# Substitutions in a minibinder against a DUF4280 domain-containing protein

The target is a DUF4280 domain-containing protein from Ferrimicrobium.

Target sequence: MASPPVVSEATCMCSFGLAPAVIQIPPVTGVTIEGRPAATIMNSMIDNIPTFDMCSTLSNPEVAAATAAKLGVMTPMPCVPVLSPWIPVSTTLIGGQPALVAGSTCLCAYGGVVEITFPGTTGVVL

Starting minibinder sequence: SMVRRYLRELERNVAGMSPDEGGKYLFEQMRINGTADMVKAIQAVAKKNPEIRAKFEEHYRKAKQ

Predicted complex (target, then binder):
Amino acid sequence: MASPPVVSEATCMCSFGLAPAVIQIPPVTGVTIEGRPAATIMNSMIDNIPTFDMCSTLSNPEVAAATAAKLGVMTPMPCVPVLSPWIPVSTTLIGGQPALVAGSTCLCAYGGVVEITFPGTTGVVL
Amino acid sequence: SMVRRYLRELERNVAGMSPDEGGKYLFEQMRINGTADMVKAIQAVAKKNPEIRAKFEEHYRKAKQ
């Protein structure tokens, strides 16, 4: 049940993204783990995760339009993620919100699944 | 921070590679070490080398299938 907590400078990936993203957590709660601001399930905004480089799903209207313009040849377009809050896994609260931990996922409005690839901690579990 | 060390190593190694070799190399380095410092270094190399970036994205896409 216990999983490593996610902190600023963690990495994540989207199932339709063409590169990983580095997660940026502002130090607003005052809680740090291993010297970096701890993340919560609410840290899924553009300021936290700005892009996965390019998006490769036809459920993204820009990809659909670009692909149609190229006569059906898949044409990825810049990723601008539209993410739900992370699905809570840990019951530990940070600033009143569940802590974000390894194994957490969230969903992009275009159908992508976002997952943590490296949580940024090695010596702690929650 | 390891970003400068990684960047110097990556730049040295890709200098002698074709774009496909370089893209594959960057992808494999990311797989070995997916930390933020390595990702930032890879992004910096890719930004300066559009053909390598395109091949990296191609390898990344294939690996997710």

All structures and effects on binding described here are computed predictions, not measurements.

(1) Should G34->D be made in the starting binder, which serves as the first template, recognition of the target is predicted to deteriorate. G34 lies in a loop and makes a backbone hydrogen bond to target T11, whereas the aspartate design has no reliable bound position. The loop may need the conformational freedom of glycine, which is retained.

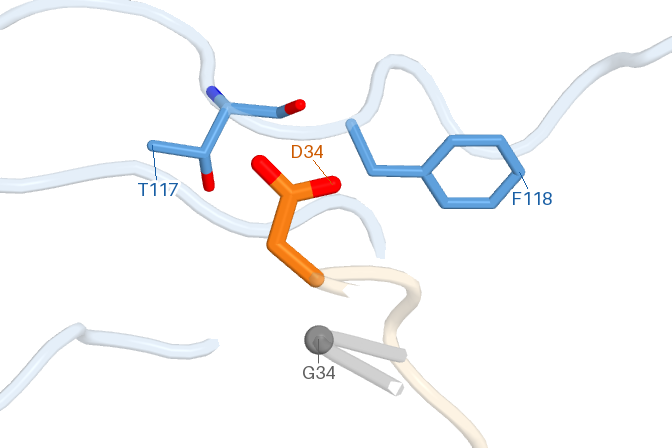
G34->D beside target T117 and F118, with the old residue in gray, the new in orange and the target's residues in blue. Here and below, any dashes link polar atoms that lie close in one sampled model; only those that persist from model to model count as bonds in the text.

(2) In this binder, T35->H reduces predicted binding. The loop threonine only grazes target T11, and with histidine the binder cannot be placed with confidence. So slight a contact does not explain the loss, though the ring may be too bulky here. The template keeps T35.

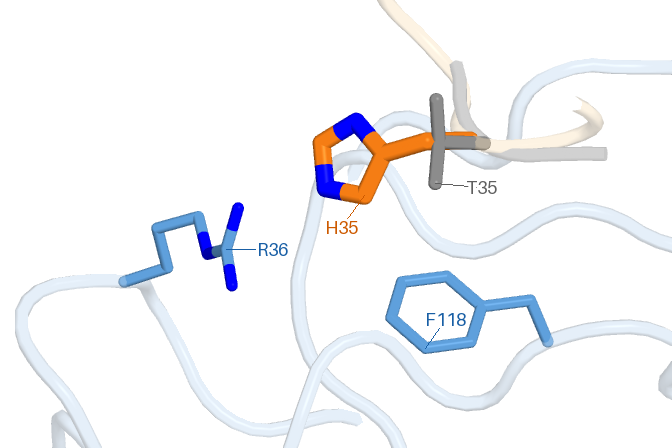
T35->H, overlaid on the template's pose, with target R36 and F118.

(3) Q43->I, in the binder's third helix, weakens modelled binding to the target. Glutamine makes marginal contact with target P20, and the isoleucine design finds no definite pose. The contacts leave the cause unclear, although isoleucine gives up a side chain capable of hydrogen bonding. Q43 stays.

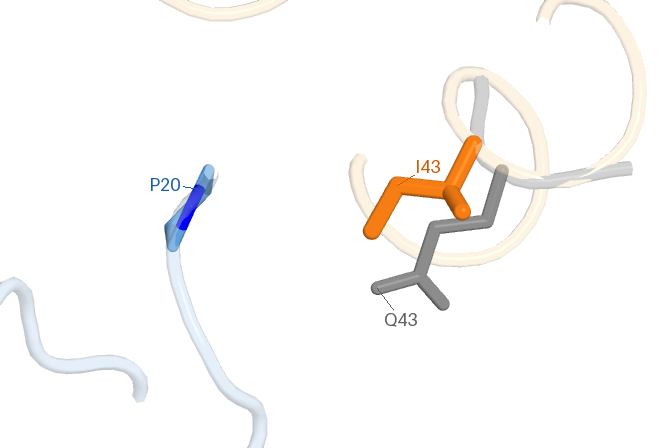
Q43->I, overlaid on the template's pose, with target P20.

(4) If Y60->D is introduced into the binder's fourth helix, binding is expected to weaken. The tyrosine lies against the target loop formed by G17, L18, A19 and P20, while aspartate leaves the complex uncertain. A short, charged side chain is probably a poor cover for this largely nonpolar stretch, and the design is set aside.

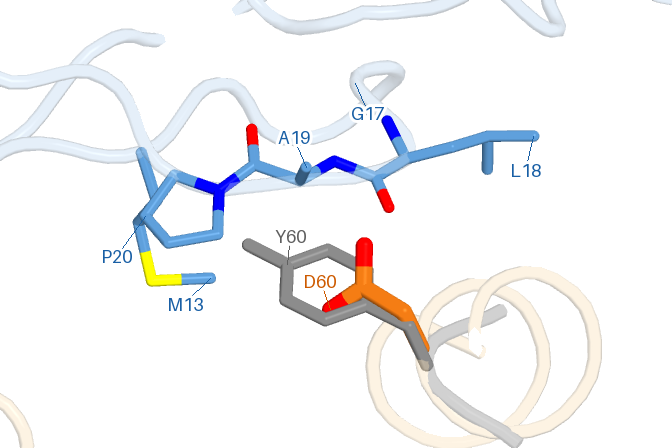
Y60->D, superimposed on the template's pose, with target M13 and G17 to P20.

(5) Introducing A36->P gives a decline in predicted binding. Binder A36, at the start of the third helix, rests against target E9 and V22, and no dependable arrangement emerges with proline. Its ring may crowd this spot or constrain the backbone as it leaves the loop. The template is unchanged.

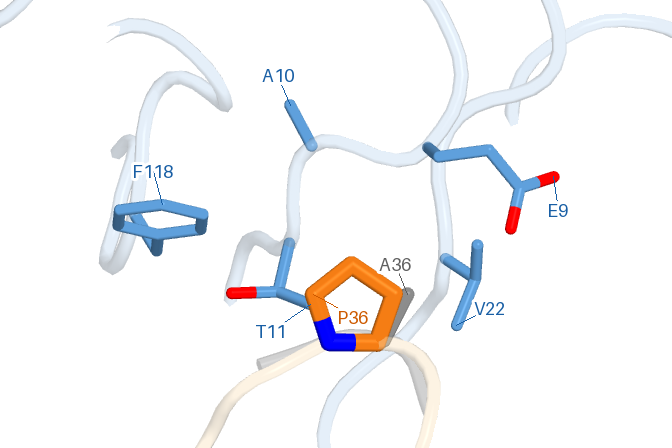
A36->P, superimposed on the template's pose, near target E9, T11 and V22.

(6) Against the template, Y60->F is predicted to make a poorer binder. Phenylalanine preserves the ring that meets target G17 to P20, yet the design has no convincing pose. Since only the hydroxyl is removed, an aromatic ring alone appears insufficient, and tyrosine is kept.

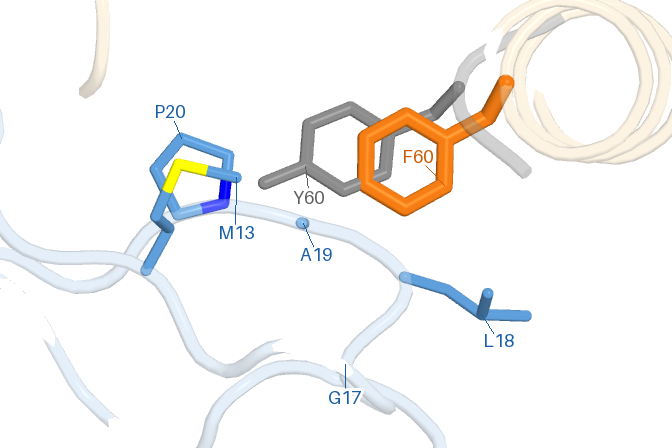
Y60->F, laid onto the template's pose, with target M13 and G17 to P20.

(7) Should V39->Q be made, modelled recognition of the target deteriorates. From the binder's third helix, valine packs against target P20 and V22; with glutamine, the placement becomes doubtful. A longer, polar side chain plausibly suits these two nonpolar residues less well, and V39 remains.

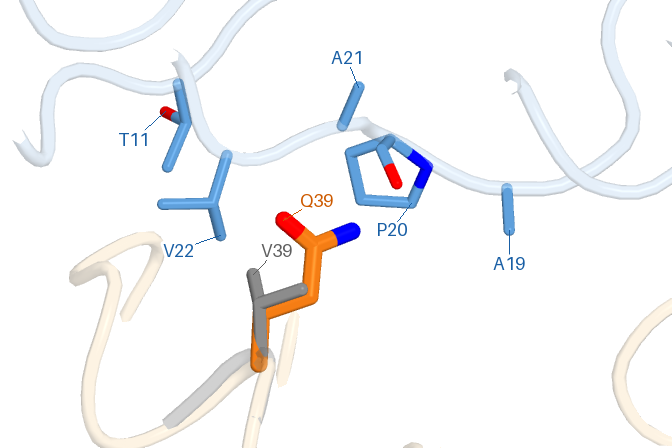
V39->Q, laid onto the template's pose, with target T11 and A19 to V22.

(8) In this binder, K40->R greatly boosts predicted binding. At this third-helix position, both lysine and arginine form a salt bridge with target E9 and lean on target V22, so the gain involves no new partner. Arginine's broad, flat guanidinium group may engage the carboxylate with better geometry. This design becomes the template.

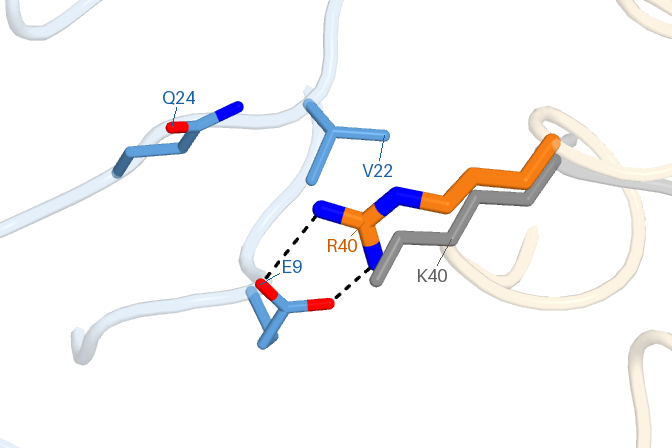
K40->R with target E9, V22 and Q24.

(9) A36->N, at the head of the binder's third helix, sharply weakens computed binding. Alanine's contact with target E9 and V22 gives way to a complex that cannot be modelled reliably. As with proline, the likely difficulty is fitting more than a methyl group here. The substitution is dropped.

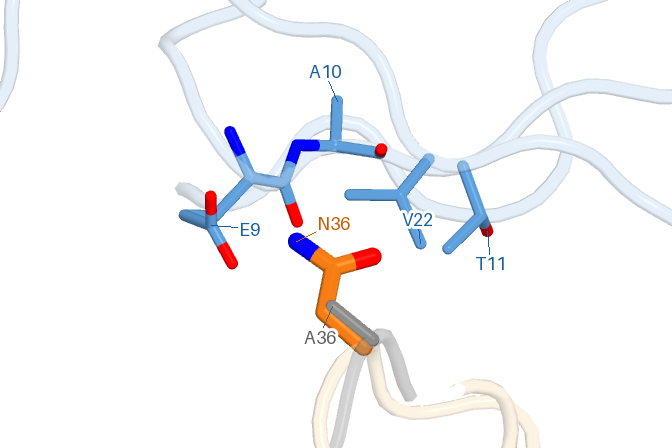
A36->N, overlaid on the template's pose, with target E9, A10, T11 and V22.

(10) If G34->I is introduced into the binder, binding is expected to weaken greatly. The loop glycine hydrogen-bonds through the backbone to target T11, but the isoleucine design has no settled position. A charged and a hydrophobic replacement have both lost ground, which suggests that the absence of a side chain is what matters. G34 stays.

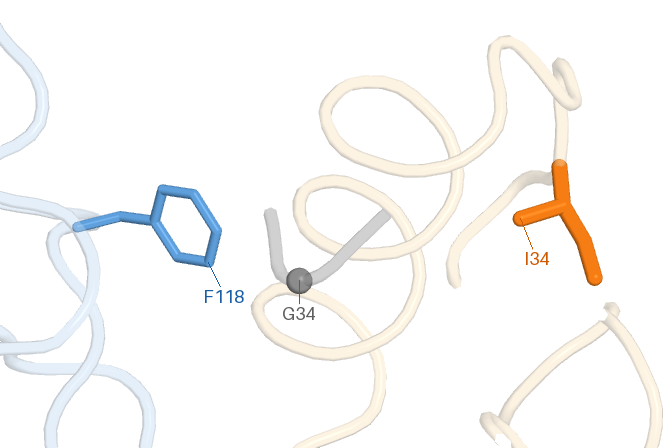
G34->I, overlaid on the template's pose, with target F118.

(11) Introducing A36->Y brings a steep decline in predicted binding. Alanine fits against target E9 and V22, whereas tyrosine yields no trustworthy pose. The ring offers more surface for packing but presumably has no room, and the template again keeps alanine.

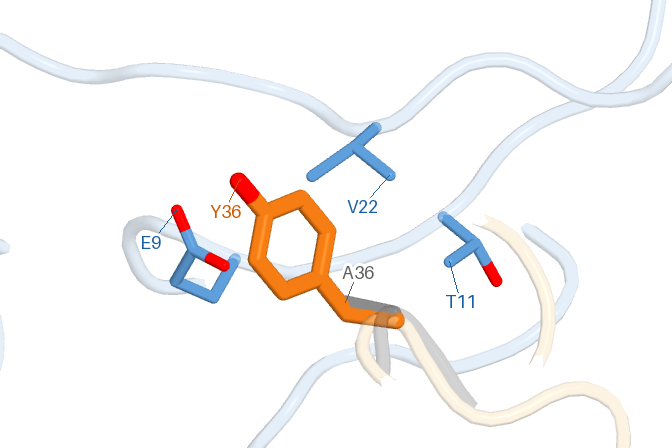
A36->Y, superimposed on the template's pose, with target E9, T11 and V22.

(12) Against the template, R40->M is predicted to make a far poorer binder. Arginine pairs with target E9 and touches target V22, while the methionine design docks ambiguously. Methionine is also long and could supply nonpolar contact, so the missing positive charge is the probable cause. R40 is retained.

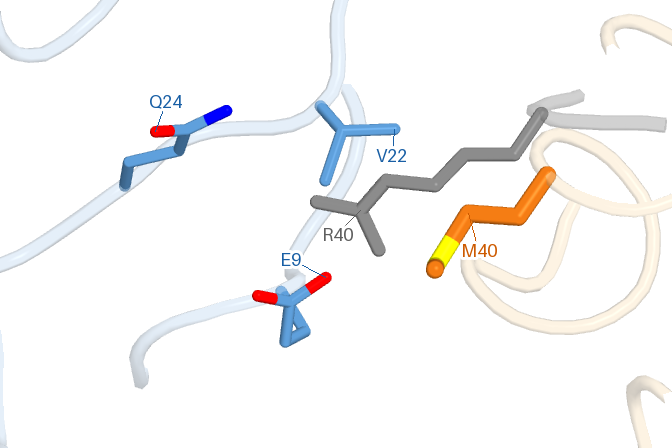
R40->M with target E9, V22 and Q24.

(13) Should M30->F be made in the binder's second helix, recognition of the target is predicted to improve. Methionine contacts target P20, and phenylalanine reaches both P20 and T117. The binder also shifts: its V39 gains target T11 and A21, and its Q43 hydrogen-bonds to the backbone of target P20. Binder E57 no longer lies close to the like-charged target D53, though binder Y60 loses target G17 and L18. The rigid ring may fill this space more fully and seat the neighbouring helix better, but its own packing cannot be separated from the effects of the shift. The new template carries F30 and R40.

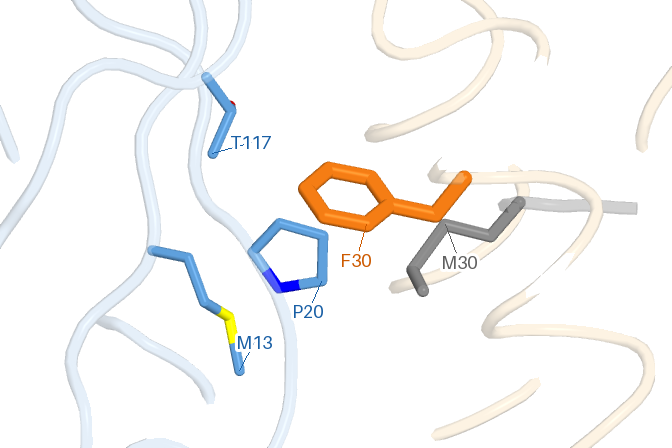
M30->F with target M13, P20 and T117.

(14) In this revised binder, A36->N strongly reduces modelled binding. Once more, replacing the alanine that meets target E9 and V22 leaves no credible complex. The shifted pose apparently makes the site no more tolerant, and A36 stays.

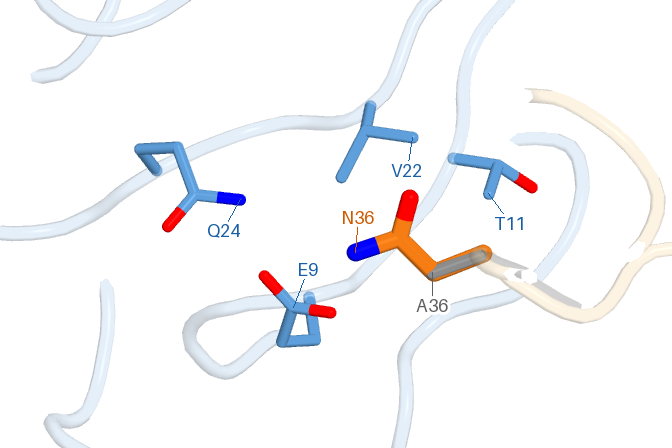
A36->N, laid onto the template's pose, with target E9, T11, V22 and Q24.

(15) A54->S, in the binder's fourth helix, leaves predicted binding essentially as it is. Either residue merely brushes target L18, so the added hydroxyl seems to have little to gain or disturb. It is not carried forward.

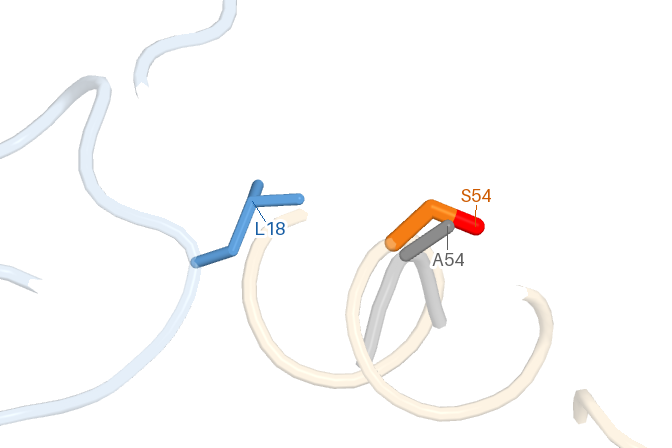
A54->S with target L18.

(16) If V39->I is introduced into the binder, binding is expected to weaken. Isoleucine keeps target T11, P20 and V22 but loses A21, and the pose moves. Binder F30 and T35 part from target T117 and F118 respectively, and binder Q43 loses its hydrogen bond to the target P20 backbone. Binder Y60 picks up target L18 and A19, but binder E57 again approaches the negative charge of target D53. One extra carbon seems enough to unseat a close fit, and valine is kept.

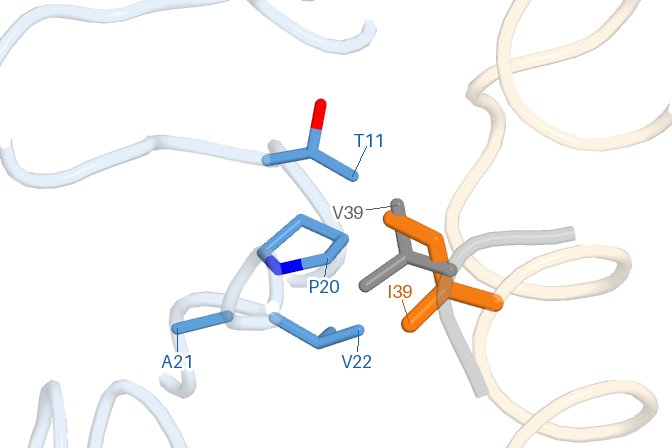
V39->I with target T11, P20, A21 and V22.

(17) Introducing E57->K gives a large improvement in predicted binding. In the binder's fourth helix, glutamate simply lies against target L18. Lysine packs against target G17 and L18 and hydrogen-bonds to the backbone of target C14, S15 and G17, a site that binder K64 occupies in the starting design. Elsewhere, K64 gains packing with target E115, while binder F56 loses target M13 and A19. The benefit probably comes from the lysine ammonium group donating hydrogen bonds to the loop's carbonyl oxygens, which a carboxylate cannot do. K57 joins the template.

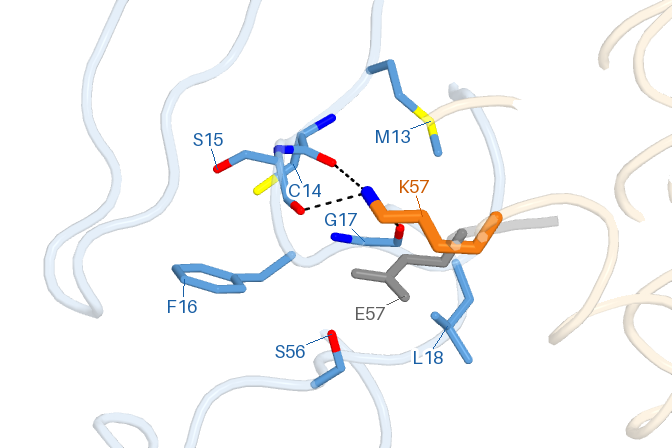
E57->K with target M13 to L18 and S56.

(18) Against the template, I42->L is predicted to leave binding about unchanged. The isoleucine, in the binder's third helix, only skims target P20, and leucine has no consistent target contact. Binder Q43 gains a hydrogen bond to the backbone of target T51 without evident benefit. The position appears peripheral, and I42 is retained.

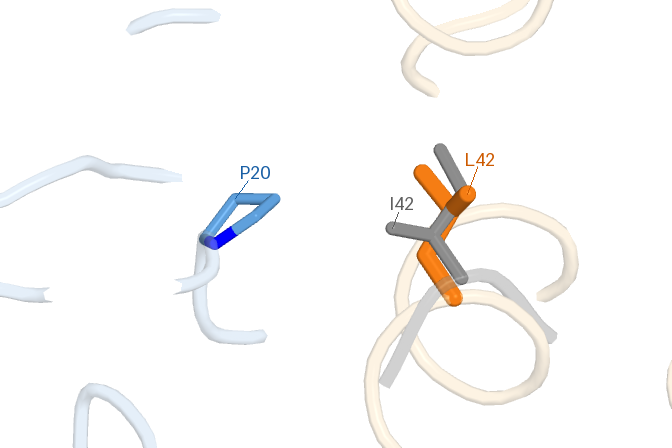
I42->L with target P20.

The best design overall combines M30->F, K40->R and E57->K. It has a confidently modelled interface and is predicted to bind far better than the starting design.

Final sequence: SMVRRYLRELERNVAGMSPDEGGKYLFEQFRINGTADMVRAIQAVAKKNPEIRAKFKEHYRKAKQ

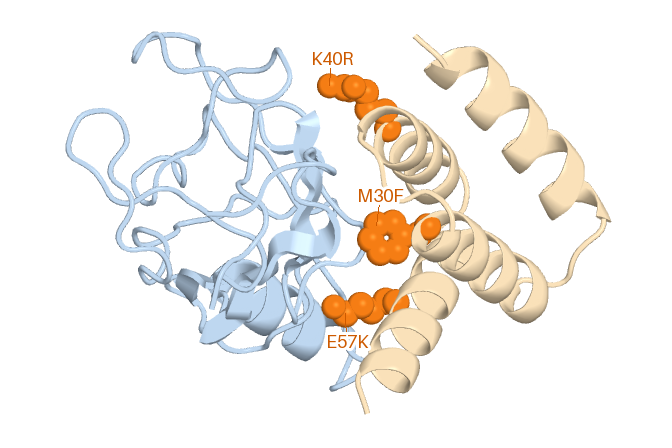
The final complex, with the target in pale blue, the binder in pale orange and the side chains that differ from the start as orange spheres.

The predictions favor a binder that fits closely over target P20 to V22 and sets positive side chains around that patch. In the binder, phenylalanine at position 30 spans target P20 and T117, and valine at 39 serves better than either a polar or a slightly larger residue. Arginine is preferred at 40, opposite target E9, and lysine at 57, where it can hydrogen-bond to the backbone of the target loop from C14 to G17. Glutamine at 43 and tyrosine at 60 are also favored, and in the final model they hydrogen-bond to the target P20 backbone and to target E115 respectively. Binder R53 and K64 add salt bridges to target D53 and E115, although no substitution tests them.

Near target E9 and T11, the predictions favor keeping the binder compact, with glycine at 34, threonine at 35 and alanine at 36. They argue against adding bulk there, enlarging V39, removing the charge at 40, placing an acid at 57, or taking the hydroxyl from Y60. Conservative substitutions at binder positions 42 and 54 are expected to matter little.